Nanobody variants against a bacterial toxin

A strand phenylalanine, flanked by aliphatic side chains, is the most distinctive residue of this site on a toxin from the Terrabacteria group. All structures and binding outcomes described here come from computational prediction, and none is measured.

The target, possibly one domain of the toxin: MIEIVVHEHALKHDLSSREIEYAWRNFVVQQHRASPDEDKILAIGFDQMHRPIQMVARDQGDRVLIYHAMTPPSEKVLRELGMVRR

The starting nanobody (VHH): EVQLVESGGGLVQAGGSLRLSCAASGFTVSDNWMYWYRQAPGKQRVVVASILFDGRTIYSNSVKGRFTISRDNAKNTVYLQMNSLKPEDTAVYYCARVISFTVGNAFHWGQGTQVTVSS

That phenylalanine is target F46, which the binder's CDR3 covers. CDR1 and CDR2 meet target F27 to Q31 and the loop around M83, while the framework reaches Y22, N26 and H50. Every mutation is in the binder, and each variant is compared with the template, the best design so far.

1. Y59S and F101Y change a CDR2 tyrosine that grazes target F27 and a CDR3 phenylalanine seated among target V28, I44, F46, P52, L78 and M83. The pair probably impairs binding, according to the prediction. No reliable pose emerges, though a hydroxyl may be unwelcome in so nonpolar a pocket.

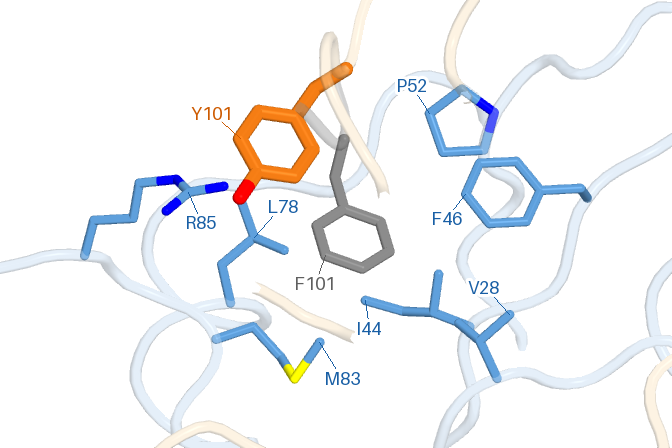
F101Y overlaid on the template's pose near target I44, F46 and L78, with the old side chain gray, the new one orange and target residues blue. Here and below, any dashes link polar atoms that lie close in one sampled model; the discussion ignores those that don't recur across predictions.

2. L52D and F53L replace CDR2 residues resting on target M83 and V84, respectively. So mutated, the binder is predicted to bind less readily. Its placement is uncertain; putting a carboxylate against methionine is one plausible cost.

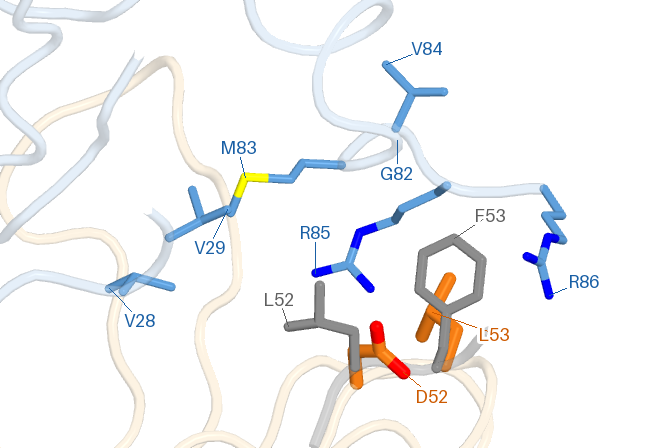
L52D and F53L near target V29, M83 and V84.

3. S50L and F101L alter a CDR2 serine hydrogen-bonded to the backbone of target V28 and the phenylalanine in the pocket. The computed call on binding is unfavorable, with no dependable pose. Leucine can supply neither the hydrogen bond nor the ring, and either loss could matter.

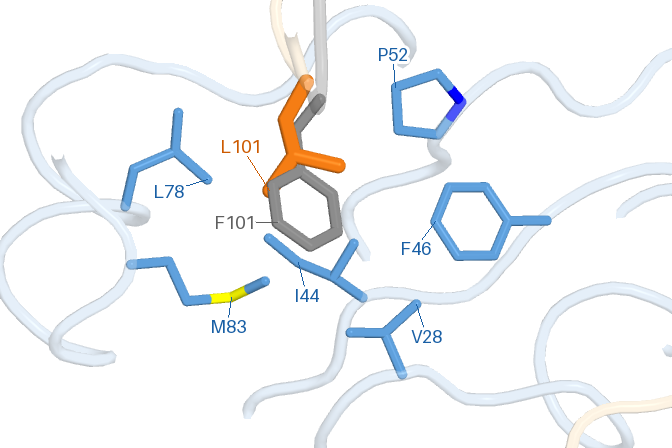
F101L among target V28, I44, F46 and L78.

4. N32R and F53V change a CDR1 asparagine with no steady contact and the ring lying on target V84. The prediction is that they probably weaken binding. The complex is poorly defined, so repulsion between the new arginine and target R85 is only a guess.

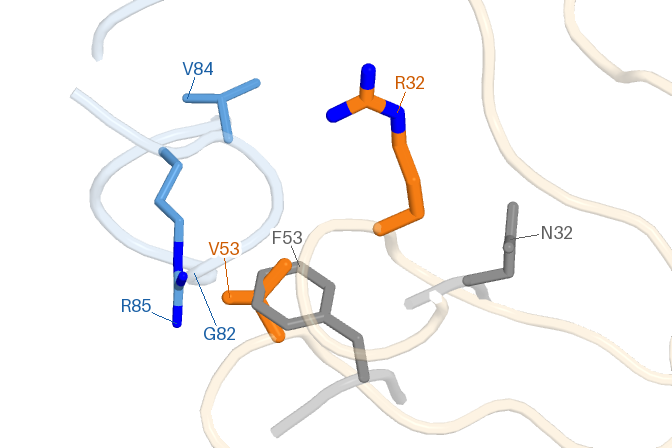
N32R and F53V beside target G82, V84 and R85.

5. Y35W and F101H replace a CDR1 tyrosine touching target V28 and the pocket phenylalanine. The binder is now expected to engage the target less readily and cannot be placed with confidence. Histidine may be too polar for the pocket, or tryptophan too bulky for its position.

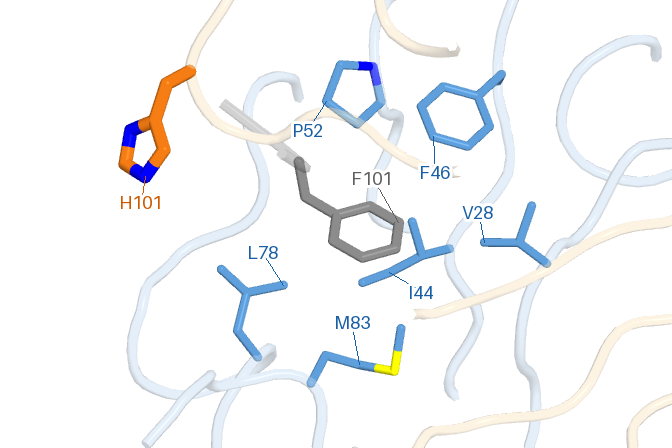
F101H overlaid on the template's pose among target I44, F46 and M83.

6. V98D and F101Y alter CDR3 residues that both lean on target F46. Their predicted effect on binding is unfavorable. No trustworthy geometry results, but both add polarity where burial would probably strip away water without compensation.

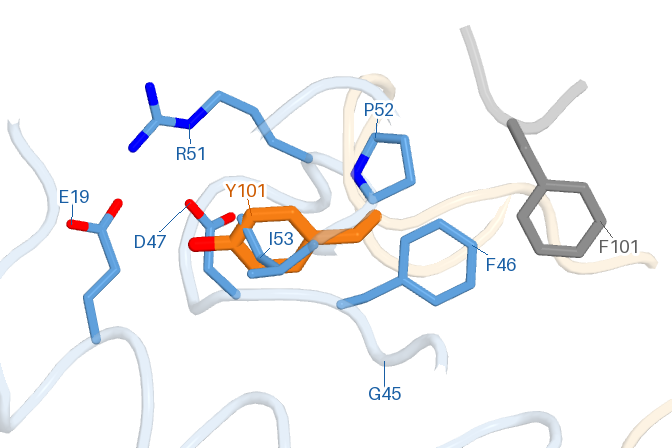
F101Y overlaid on the template's pose, with target F46, R51 and P52.

7. R56Y and G104A change a CDR2 arginine, hydrogen-bonded to target Q31 and the backbone of L81, and a CDR3 glycine that skims target H50. Modelled binding probably suffers. The pose is unresolved, though tyrosine seems unlikely to reproduce the arginine's bridge between strand and helix.

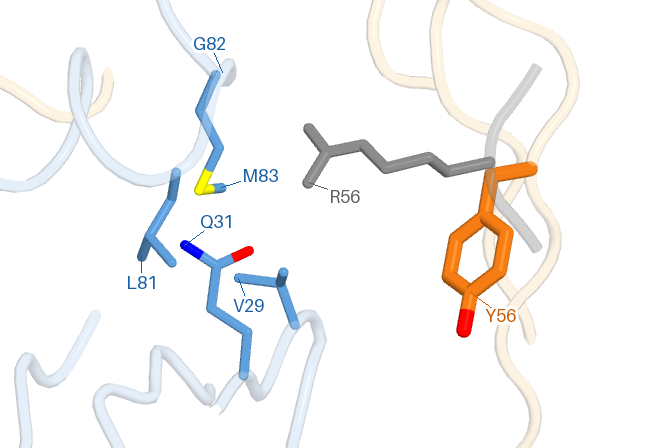
R56Y near target Q31 and L81.

8. W33Y and L52Y replace the CDR1 and CDR2 side chains that share target M83. With these mutations, the binder is predicted to bind less readily. It has no convincing pose; a smaller residue at 33 and a larger one at 52 may spoil the fit around the methionine.

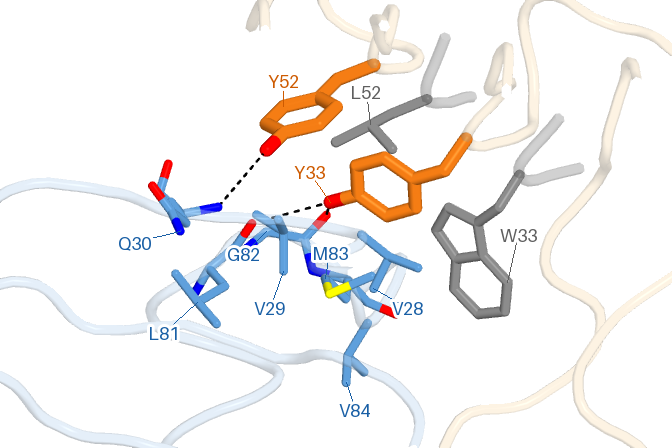
W33Y and L52Y around target V29, M83 and V84.

9. I58V shortens a CDR2 side chain lying against target F27 and V29. The computed verdict is unfavorable, and the starting design remains the template. The placement is again unreliable, but a penalty for losing a single carbon suggests that this position needs to reach the target strand.

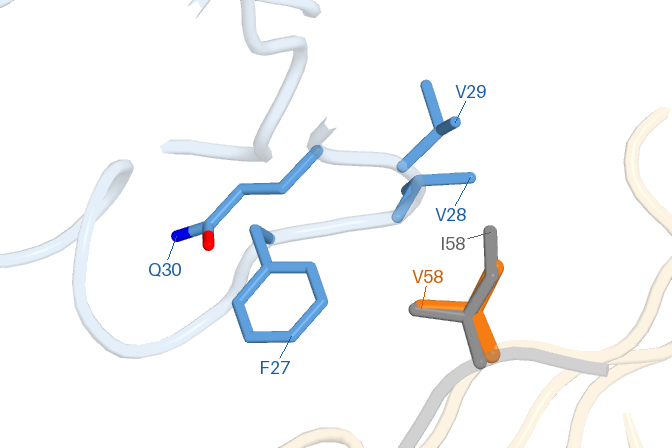
I58V beside target F27 to Q30.

10. I58F and G104Q change that same isoleucine on target F27 and V29, and the glycine near target H50. The pair probably improves binding in the prediction, and it becomes the template. Binder F58 spreads across target F27, V28, V29 and Q30, while Q104 hydrogen-bonds to the backbone of target M49 and lies against M49 and R51. Broader coverage at 58 would fit the valine result, but either mutation could supply the gain.

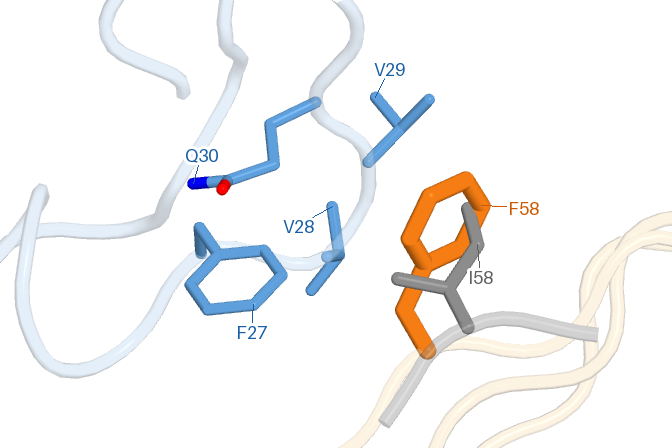
I58F beside target F27 to Q30.

11. R56F and F101M replace the arginine bridging target Q31 and L81 and the ring in the pocket at target F46. The binder is now predicted to bind far less readily, and its position becomes uncertain. Phenylalanine cannot donate the arginine's hydrogen bonds, and flexible methionine may fill the pocket poorly.

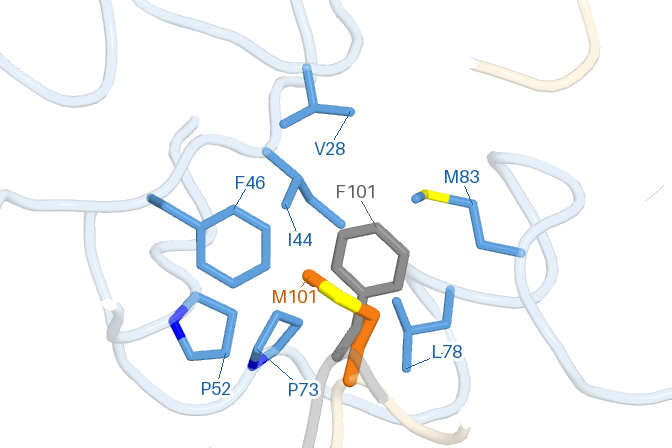
F101M among target I44, F46, L78 and M83.

12. F53I and R56Q change a ring that now rests on target M83 and the arginine bonded to target Q31 and L81. The computed call is strongly unfavorable. There is no dependable pose to inspect, though glutamine may be too short to span the arginine's partners.

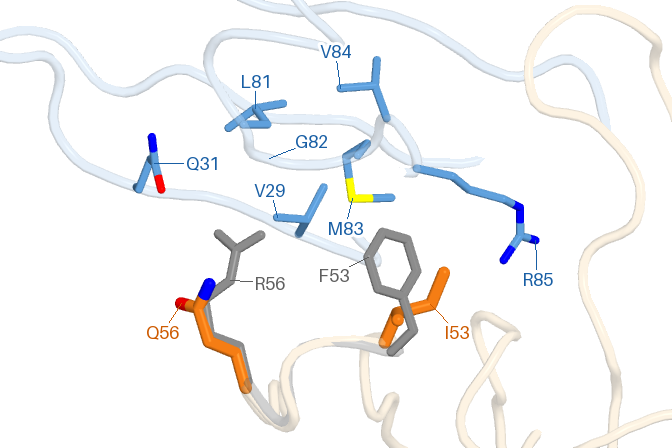
F53I and R56Q overlaid on the template's pose near target Q31, L81 and M83.

13. Q104Y and N105T alter the glutamine on target M49 and R51 and its CDR3 neighbor, which holds target H50 through packing and both backbone and side-chain hydrogen bonds. They probably make no difference to predicted binding, and the template stays. Binder Y104 finds no steady partner, but T105 and F101 gain contact with target P52, perhaps offsetting the lost bonds.

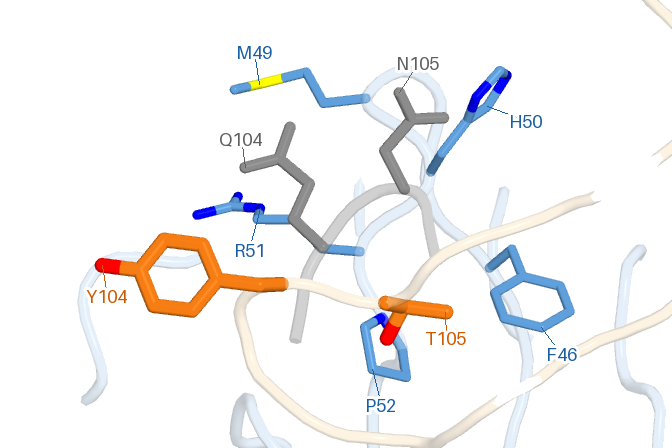
Q104Y and N105T along target M49 to P52.

14. F53I alone replaces the ring on target M83. The binder is now expected to bind more readily, and this variant becomes the template. Binder I53 only brushes target R85, while W33 gains contact with target V84, so the smaller side chain may let the target loop settle closer. The comparison also points to R56Q as the liability in variant 12.

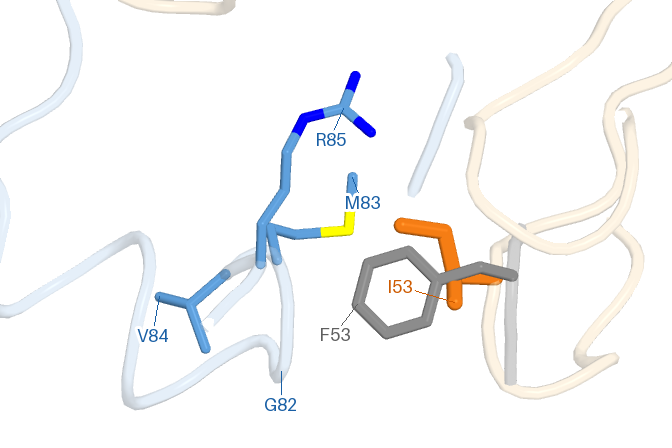
F53I beside target M83, V84 and R85.

15. F101L alone changes the residue surrounded by target V28, I44, F46, L78 and M83. Its predicted effect is strongly unfavorable. Leucine touches the same residues, so the pocket contacts do not explain the drop. Elsewhere, binder Q104 gains target H50, but framework R45 and V47 lose their backbone hydrogen bonds to target Y22 and N26. The ring may help set the angle of the whole binder.

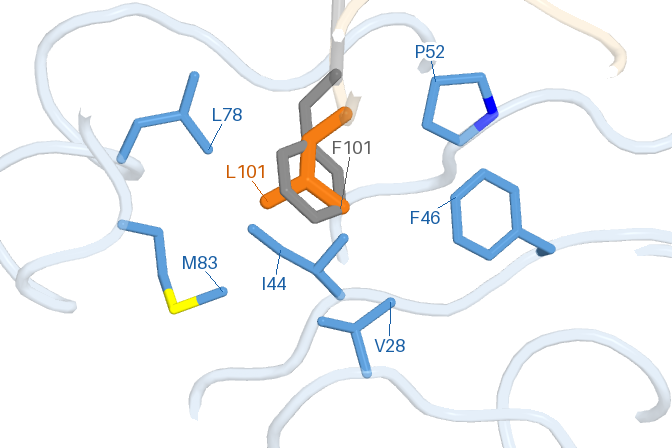
F101L among target V28, I44, F46, L78 and M83.

16. R56Y and N105H replace the arginine bonded to target Q31 and L81 and the asparagine bonded to target H50. They probably impair binding severely, by the prediction, and leave no reliable pose. Losing the arginine is the likelier cause given variant 12, although the histidine may contribute.

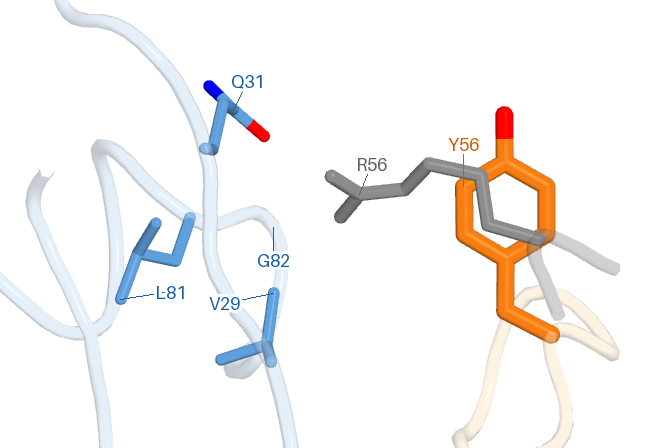
R56Y near target V29, Q31 and L81.

17. L52Q and Q104P change a leucine now touching target V29 and M83, and the glutamine on target M49 and R51. Carrying both, the binder is predicted to bind more readily and becomes the template. Binder Q52 keeps target M83 and adds a hydrogen bond to the backbone of V28, while P104 retains only target R51. Binder W109 gains target H50, and F101 loses target V28. Neutral glutamine may combine packing and bonding in a way the shorter, charged aspartate cannot, and proline may stiffen CDR3. Their contributions are not separated.

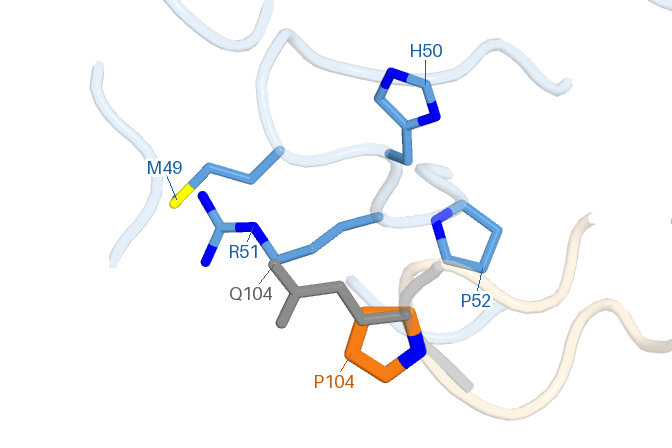
Q104P beside target M49, H50 and R51.

18. N32W and V103L alter an asparagine now hydrogen-bonded to target R85 and a CDR3 valine at the edge of target P52. The computed call is strongly unfavorable. Binder W32 lies against target R85 without that bond, and L103 remains peripheral. Binder S50, Q52 and F58 lose packing against target V28, M83 and Q30, respectively, suggesting that the added bulk displaces CDR2.

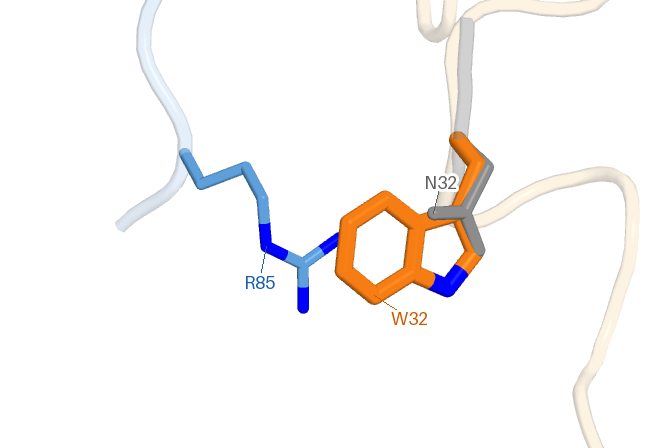
N32W beside target R85.

19. N32Y and W33L replace the same partner of target R85 and the tryptophan spanning target M83, V84 and R85. Predicted binding probably falls sharply. Binder Y32 has no steady contact, and L33 touches target V28 and M83. Binder D31 loses its backbone bond to target R85, and Q52 loses target M83. In return, binder Y35 reaches target F46, binder R45 bonds to target H50, and binder R97 no longer sits near the like charge of target R85. These gains apparently cannot repay a looser hold on the target's tail.

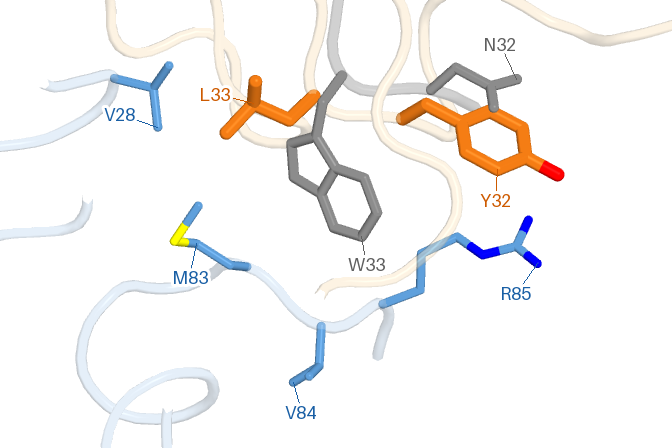
N32Y and W33L near target V28, M83, V84 and R85.

The best design is variant 17, which carries L52Q, F53I, I58F and G104P relative to the start. It is predicted to bind far better than the starting nanobody, and its interface is modelled with confidence.

Its sequence: EVQLVESGGGLVQAGGSLRLSCAASGFTVSDNWMYWYRQAPGKQRVVVASIQIDGRTFYSNSVKGRFTISRDNAKNTVYLQMNSLKPEDTAVYYCARVISFTVPNAFHWGQGTQVTVSS

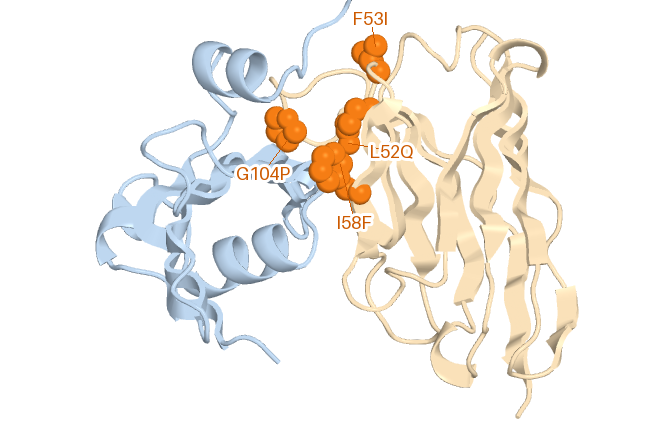
The final complex, with the target pale blue, the binder pale orange and side chains that differ from the start as orange spheres.

The predictions favor a nonpolar center edged with hydrogen bonds. Binder F101 occupies the pocket formed by target I44, F46, L78 and M83, with binder V98 and F107 also covering F46. Phenylalanine is preferred at 101: leucine alone is costly, and tyrosine, histidine and methionine appear only in pairs that fare worse. Along the target strand, the favored arrangement has a broad hydrophobic side chain at binder 58, serine at 50 and glutamine at 52 bonding to the backbone of target V28, and arginine at 56 linking target Q31 and L81.

At the target's tail, the predictions favor binder N32 and W33, with isoleucine over phenylalanine at 53. Binder position 104 accepts varied side chains, and the framework bonds to target Y22 and N26 appear worth preserving. The predictions argue against replacing binder R56 or F101 and against shortening the side chain at 58. Less certainly, since the evidence comes from paired mutations, they also disfavor bulky residues at 32 and aspartate at 52 or 98.